Mutating a minibinder against phosphoribosylglycinamide formyltransferase

The target is phosphoribosylglycinamide formyltransferase from Gammaproteobacteria.

Target sequence: MVLAGYMRILSSEFVRHYLGRMINIHPSLLPKYPGLNTYQRAIHAGDEEHGTSVHFVTEQLDGGPVILQAKVPIFEDDTVEELTARVQDQEHRIYPLVVKWFVEERLAMKDGKAYLDGEALGIHGYAAE

Starting binder sequence: QASENYYAPLPGRNKKGQPVVVMIPFSPEDALESDEEVERMTREELREYMAAGLKASPEARERVIRAAIKVWRAQKAARQ

Computed backbone of the complex, before any changes:
Amino acid sequence: MVLAGYMRILSSEFVRHYLGRMINIHPSLLPKYPGLNTYQRAIHAGDEEHGTSVHFVTEQLDGGPVILQAKVPIFEDDTVEELTARVQDQEHRIYPLVVKWFVEERLAMKDGKAYLDGEALGIHGYAAE
Amino acid sequence: QASENYYAPLPGRNKKGQPVVVMIPFSPEDALESDEEVERMTREELREYMAAGLKASPEARERVIRAAIKVWRAQKAARQ
């Protein structure tokens, strides 16, 4: 799946070179809904919440350890567009914070787990809201 | 999904000068500046960028953070 962007799919070699030193943000409450169409999948499933996850990148798509999540409600009559906007508002709030932690060396990945200031994070990352 | 974001690697350095990458989601409409430069970056160019990191600084870190915020704003200008 190659679109107009050049880095839609990273090579395994690139990802291995940056293990523990590359982060991404994905619009779901990982490990739920890896991959595409997360908003529509959450609405179709009848979920009451959705959200976004910042995680370390590994060779498994959207499968690296989660650092921080933000949750939003799903309302009964939400469109995909309305839910997307609500999630993206939270992404604007949390991604700069995690990027700051990242460049300040407060984050680490070891043995498939994320750490913040030396403390192992759970499956949903630091201090879920 | 044709409406899904593209992702671009934004290379940078942490406070110890080690190379790091922040993945920046954007839509095709948000590709108004510098994306050609990032799109052309090969592995060799990225390695050279990392090796030149003698100037890794608080300012470089701020540039990475501001670039991330700018991409977010461009994707969803109506939000803020």

Every structure here, and every gain, loss or tie, comes from computation rather than measurement.

What happens with arginine in place of Lys16, a binder loop residue touching target Glu105?

Prediction: The candidate scores level with the parent, the best design so far, and is not kept. The binder shifts and arginine forms a salt bridge with Glu105, to no clear benefit.

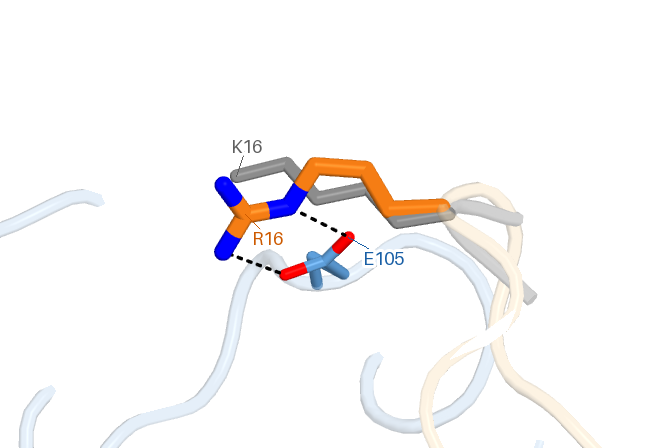
Arginine in place of Lys16 near target Glu105, with the old side chain gray, the new one orange and the target blue. Dashes in these pictures mark polar contacts in a single prediction; the text goes by what most predictions agree on, which may be fewer bonds.

Suppose arginine in place of Lys16 comes with aspartate in place of Asn14 and asparagine in place of Gln18? First-strand Asn14 touches target Val103 and hydrogen-bonds to Glu105, which second-strand Gln18 only grazes.

Prediction: Binding is expected to be far weaker, with no reliable placement on the target. Aspartate may repel Glu105, though its effect is not isolated.

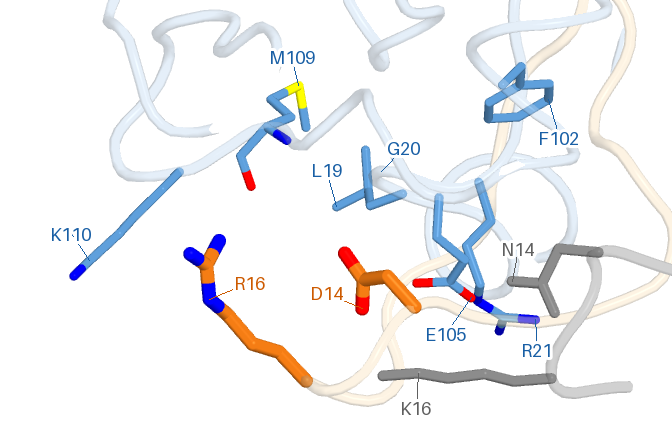
Asp14 and Arg16, overlaid on the parent's pose, with target Arg21, Phe102 and Glu105.

How about lysine alone in place of Asn14, beside target Val103 and Glu105?

Prediction: It scores far below the parent, and its position is uncertain. A charge complementary to Glu105 is not enough, perhaps because the site suits a compact, neutral side chain.

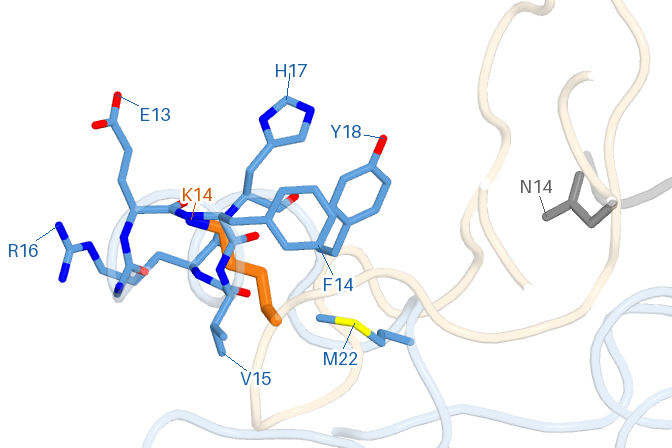
Lys14, overlaid on the parent's pose, with target Phe14, Arg16 and Tyr18.

What follows from valine in place of Pro25, which meets target Ile25 from the binder's second strand?

Prediction: The candidate is predicted to bind far more weakly and has no dependable docking. Valine is also nonpolar, so proline's ring shape or backbone restraint may be what matters.

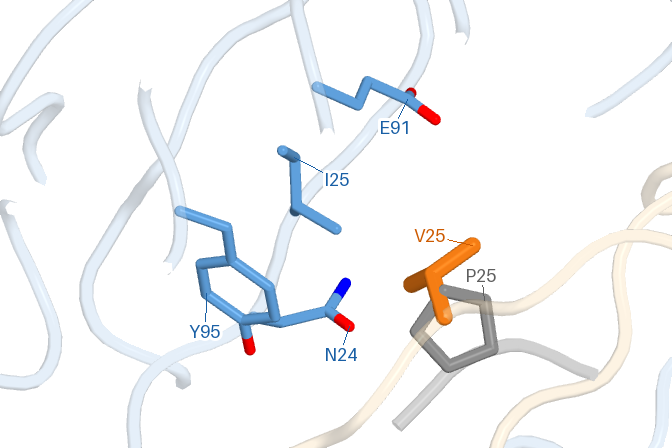
Valine in place of Pro25, with target Ile25 and Tyr95.

What if valine in place of Pro25 is joined by tyrosine in place of Pro19 and tryptophan in place of Arg43? Second-strand Pro19 hydrogen-bonds through its backbone to target Arg21, while first-helix Arg43 has no lasting target contact.

Prediction: This too scores far below the parent, without a settled pose. Val25 alone could account for that, so little is learned about the others.

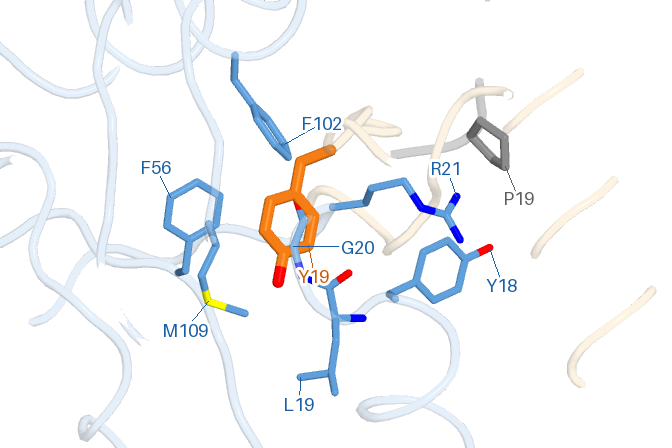
Tyr19, overlaid on the parent's pose, with target Tyr18, Arg21 and Phe102.

How does the binder fare with lysine in place of Glu4, methionine in place of Asn14 and alanine in place of Val38? Loop residue Glu4 touches target Leu36, Asn14 bonds to target Glu105, and first-helix Val38 has no regular partner on the target.

Prediction: A far weaker binder is expected, with no trustworthy interface. Losing Asn14 is a plausible but unisolated cause.

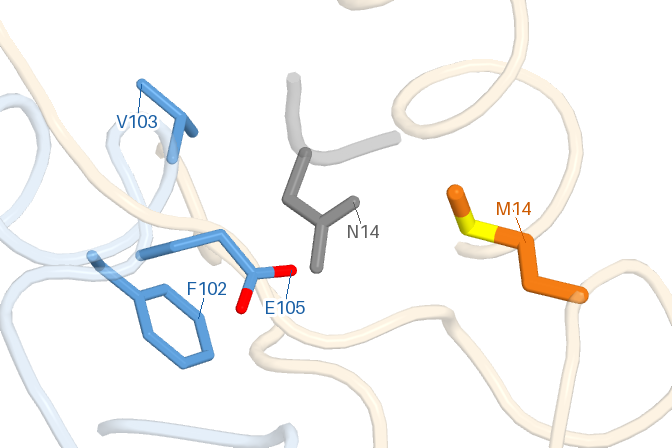
Met14, overlaid on the parent's pose, with target Phe102, Val103 and Glu105.

What about arginine in place of Asn14, glutamine in place of Pro19 and tryptophan in place of Val21? Second-strand Val21 rests against target Tyr18 and Met22 and pairs its backbone with target Arg21 and Ile23.

Prediction: The candidate scores far below the parent and cannot be placed reliably. Tryptophan might crowd the paired strands, but either other mutation could be responsible.

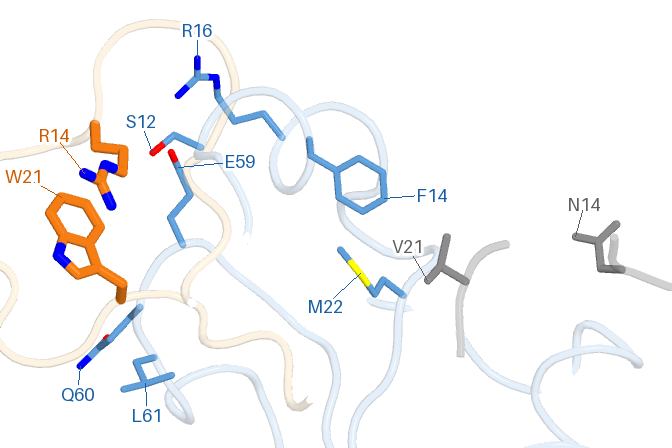
Trp21 and Arg14, overlaid on the parent's pose, with target Phe14, Arg16 and Met22.

What is the effect of glutamine in place of Tyr7, a first-strand residue lying against target Asn24?

Prediction: It is predicted to bind more weakly, in an uncertain orientation. The flexible amide probably cannot replace the ring's broad packing surface.

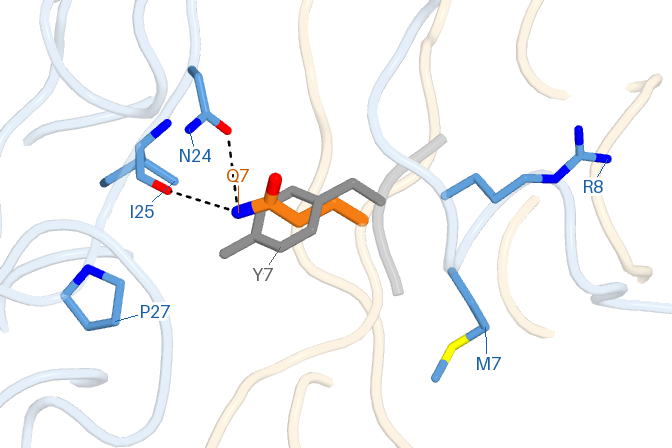
Glutamine in place of Tyr7, with target Met7, Asn24 and Ile25.

What does alanine do in place of Pro25, the neighbor of target Ile25?

Prediction: It scores below the parent, less severely than valine, and again lacks a firm pose. Both results suggest a preference for proline itself.

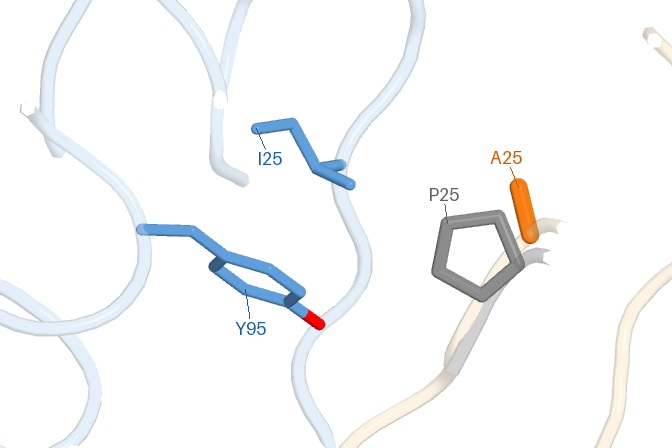
Alanine in place of Pro25, with target Ile25 and Tyr95.

What comes of leucine in place of Pro9, isoleucine in place of Asn14 and aspartate in place of Pro19? First-strand Pro9 touches target Met7, and the other two bond to target Glu105 and Arg21, respectively.

Prediction: Far weaker binding is expected, and no convincing complex emerges. Removing two prolines may loosen the strands, although the loss of Asn14 could suffice.

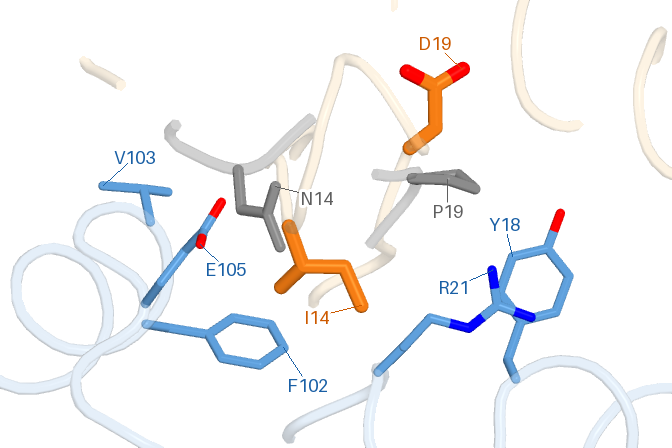
Ile14 and Asp19, with target Arg21, Val103 and Glu105.

How about isoleucine in place of Val20, which sits against target Arg21 and Phe102 from the second strand?

Prediction: The candidate scores far below the parent, with its docking unresolved. The contacts do not explain so large an effect from one added carbon.

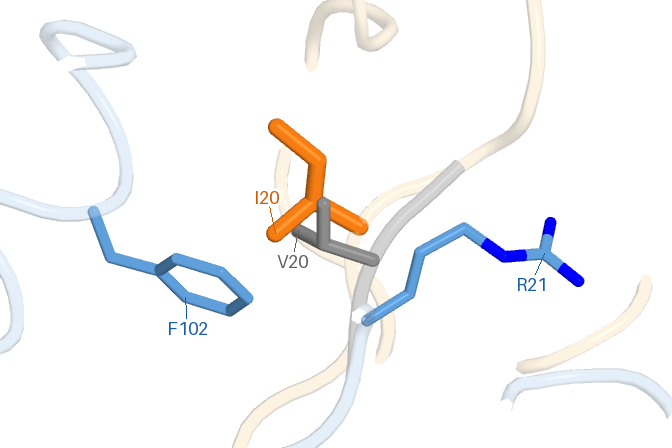
Isoleucine in place of Val20, with target Arg21 and Phe102.

What happens with alanine in place of Pro19, glutamate in place of Val20 and isoleucine in place of Val22? The first two meet target Arg21, while second-strand Val22 nestles among target Ile23, Tyr95, Val99 and Phe102.

Prediction: It is expected to be a weaker binder, with no assured pose. The mutations may disturb this largely nonpolar patch, though the drop is smaller than with Ile20 alone.

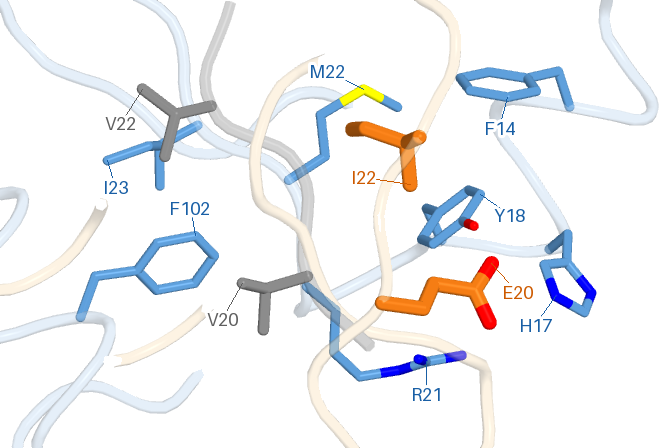
Ile22 and Glu20, overlaid on the parent's pose, with target Arg21, Ile23 and Phe102.

Suppose isoleucine in place of Val22 accompanies phenylalanine in place of Asn14 and valine in place of Trp72, a second-helix residue touching target His92?

Prediction: The candidate is predicted to bind far more weakly and finds no clear placement. Each mutation alters a contact, so none can be singled out.

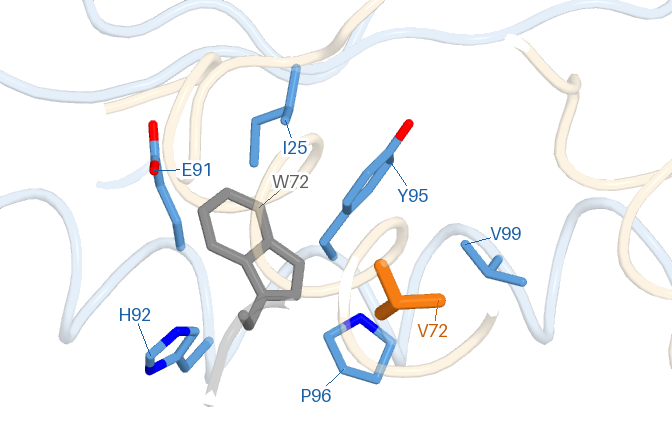
Val72, overlaid on the parent's pose, with target His92 and Tyr95.

What about arginine in place of Asn5, a loop residue that only brushes target Arg8 and Gln88?

Prediction: It is predicted to bind more tightly and becomes the parent. Arginine forms a salt bridge with target Glu91, touches Pro27 and hydrogen-bonds to the Ile25 backbone. Its reach and charge probably explain the gain. The binder shifts, and its Pro9 leaves target Met7.

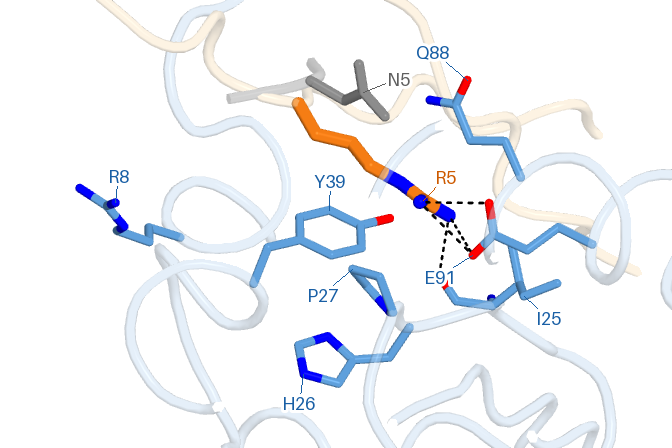
Arginine in place of Asn5, with target Ile25, Pro27 and Glu91.

What follows from phenylalanine in place of each of Tyr7, Val20 and Val21? Tyr7 now touches target Met7 and Asn24 and hydrogen-bonds to the Ile25 backbone. The valines still face target Arg21 and Phe102, and Tyr18 and Met22.

Prediction: The candidate scores far below the parent, with no credible pose. Losing tyrosine's hydroxyl or crowding the paired strand could each contribute.

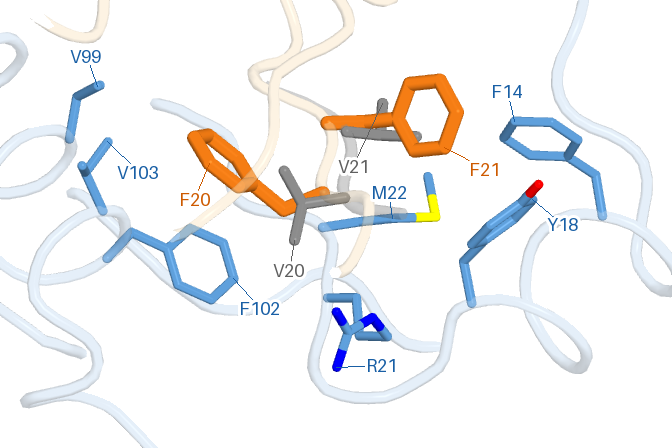
Phe20 and Phe21, with target Tyr18, Arg21, Met22 and Phe102.

How does the binder fare with glutamine in place of Tyr6, phenylalanine in place of Pro11 and arginine in place of Glu45? First-strand Tyr6 touches target Leu3, while Pro11 on that strand and Glu45 on the first helix have no consistent target contact.

Prediction: It is expected to be a far stronger binder and becomes the parent. Gln6 hydrogen-bonds to the backbone of target Ala4, Phe11 meets target Phe14 and Tyr18, and Arg45 hydrogen-bonds to target His92. As the binder shifts, its Lys16 gains a salt bridge to Glu105, Ser27 bonds to Gln88 and Tyr49 reaches Tyr95. Binder Arg5 and Asn14 lose their hydrogen bonds to Ile25 and Glu105, and Val20 leaves Arg21. The broader interface probably outweighs these losses, but no single mutation can be credited.

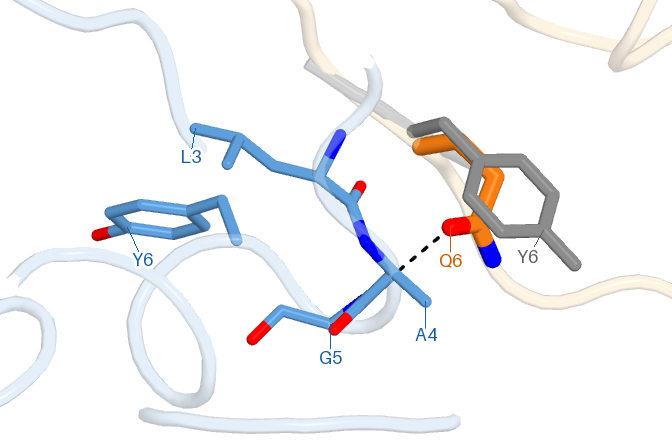
Glutamine in place of Tyr6, with target Leu3 and Ala4.

What happens with valine in place of Phe11, alanine in place of Lys15 and arginine in place of Lys16? Phe11 lies against target Phe14 and Tyr18. In the loop, Lys15 touches target Glu104 and pairs backbones with Val103, while Lys16 bridges to Glu105.

Prediction: It scores about even with the parent, which stays. Val11 only skims the aromatic pair, Ala15 keeps just the backbone bond, and Arg16 retains the salt bridge. New contacts from binder Pro9 to target Leu10 and binder Val21 to target Phe14 may offset the losses.

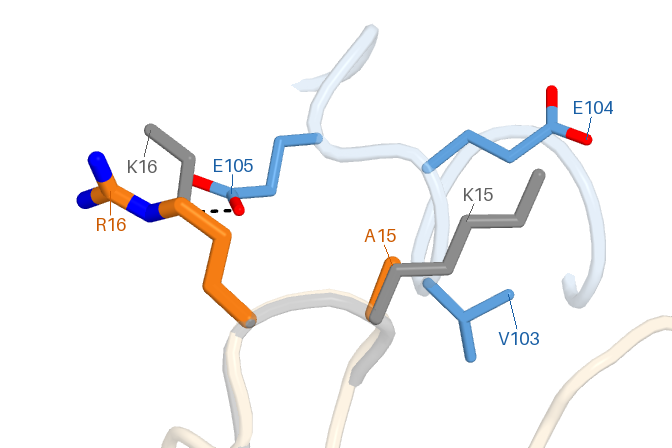
Ala15 and Arg16, with target Val103, Glu104 and Glu105.

The best design overall carries Arg5, Gln6, Phe11 and Arg45. It has a confidently modelled interface and is predicted to bind far more tightly than the start.

Final binder sequence: QASERQYAPLFGRNKKGQPVVVMIPFSPEDALESDEEVERMTRERLREYMAAGLKASPEARERVIRAAIKVWRAQKAARQ

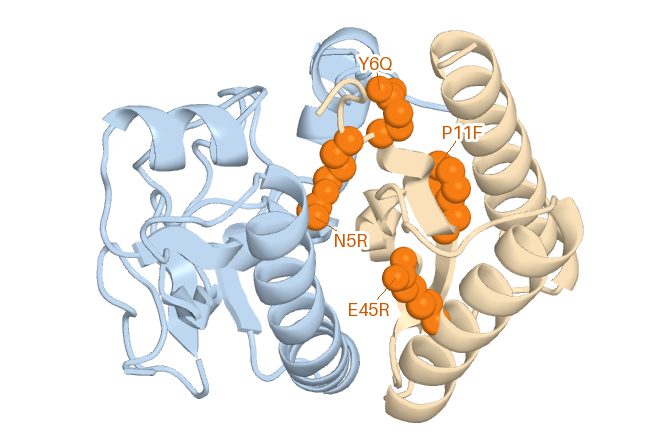
The final complex, with the target pale blue, the binder pale orange and the mutated side chains as orange spheres.

The predictions favor a binder strand whose Val21 and Met23 pair backbones with target Arg21 and Ile23. Valines at binder positions 20 to 22 cover target Tyr18, Met22, Ile23, Tyr95, Val99 and Phe102, with proline at 25 against target Ile25. Tyrosine is favored at binder position 7 and asparagine at 14, although the latter's hydrogen bond appears dispensable.

Around this core, the predictions favor arginine at binder position 5 for target Glu91, and lysine or arginine at 16 for target Glu105. Gln6, Phe11 and Arg45 are supported as a set, reaching target Ala4, the Phe14 and Tyr18 pair, and His92, though the ring at 11 may be replaceable. The changes to avoid are replacing binder Tyr7, Asn14 or Pro25 and enlarging the central valines, with the firmest evidence at positions 7, 14, 20 and 25, where single mutations score below the parent.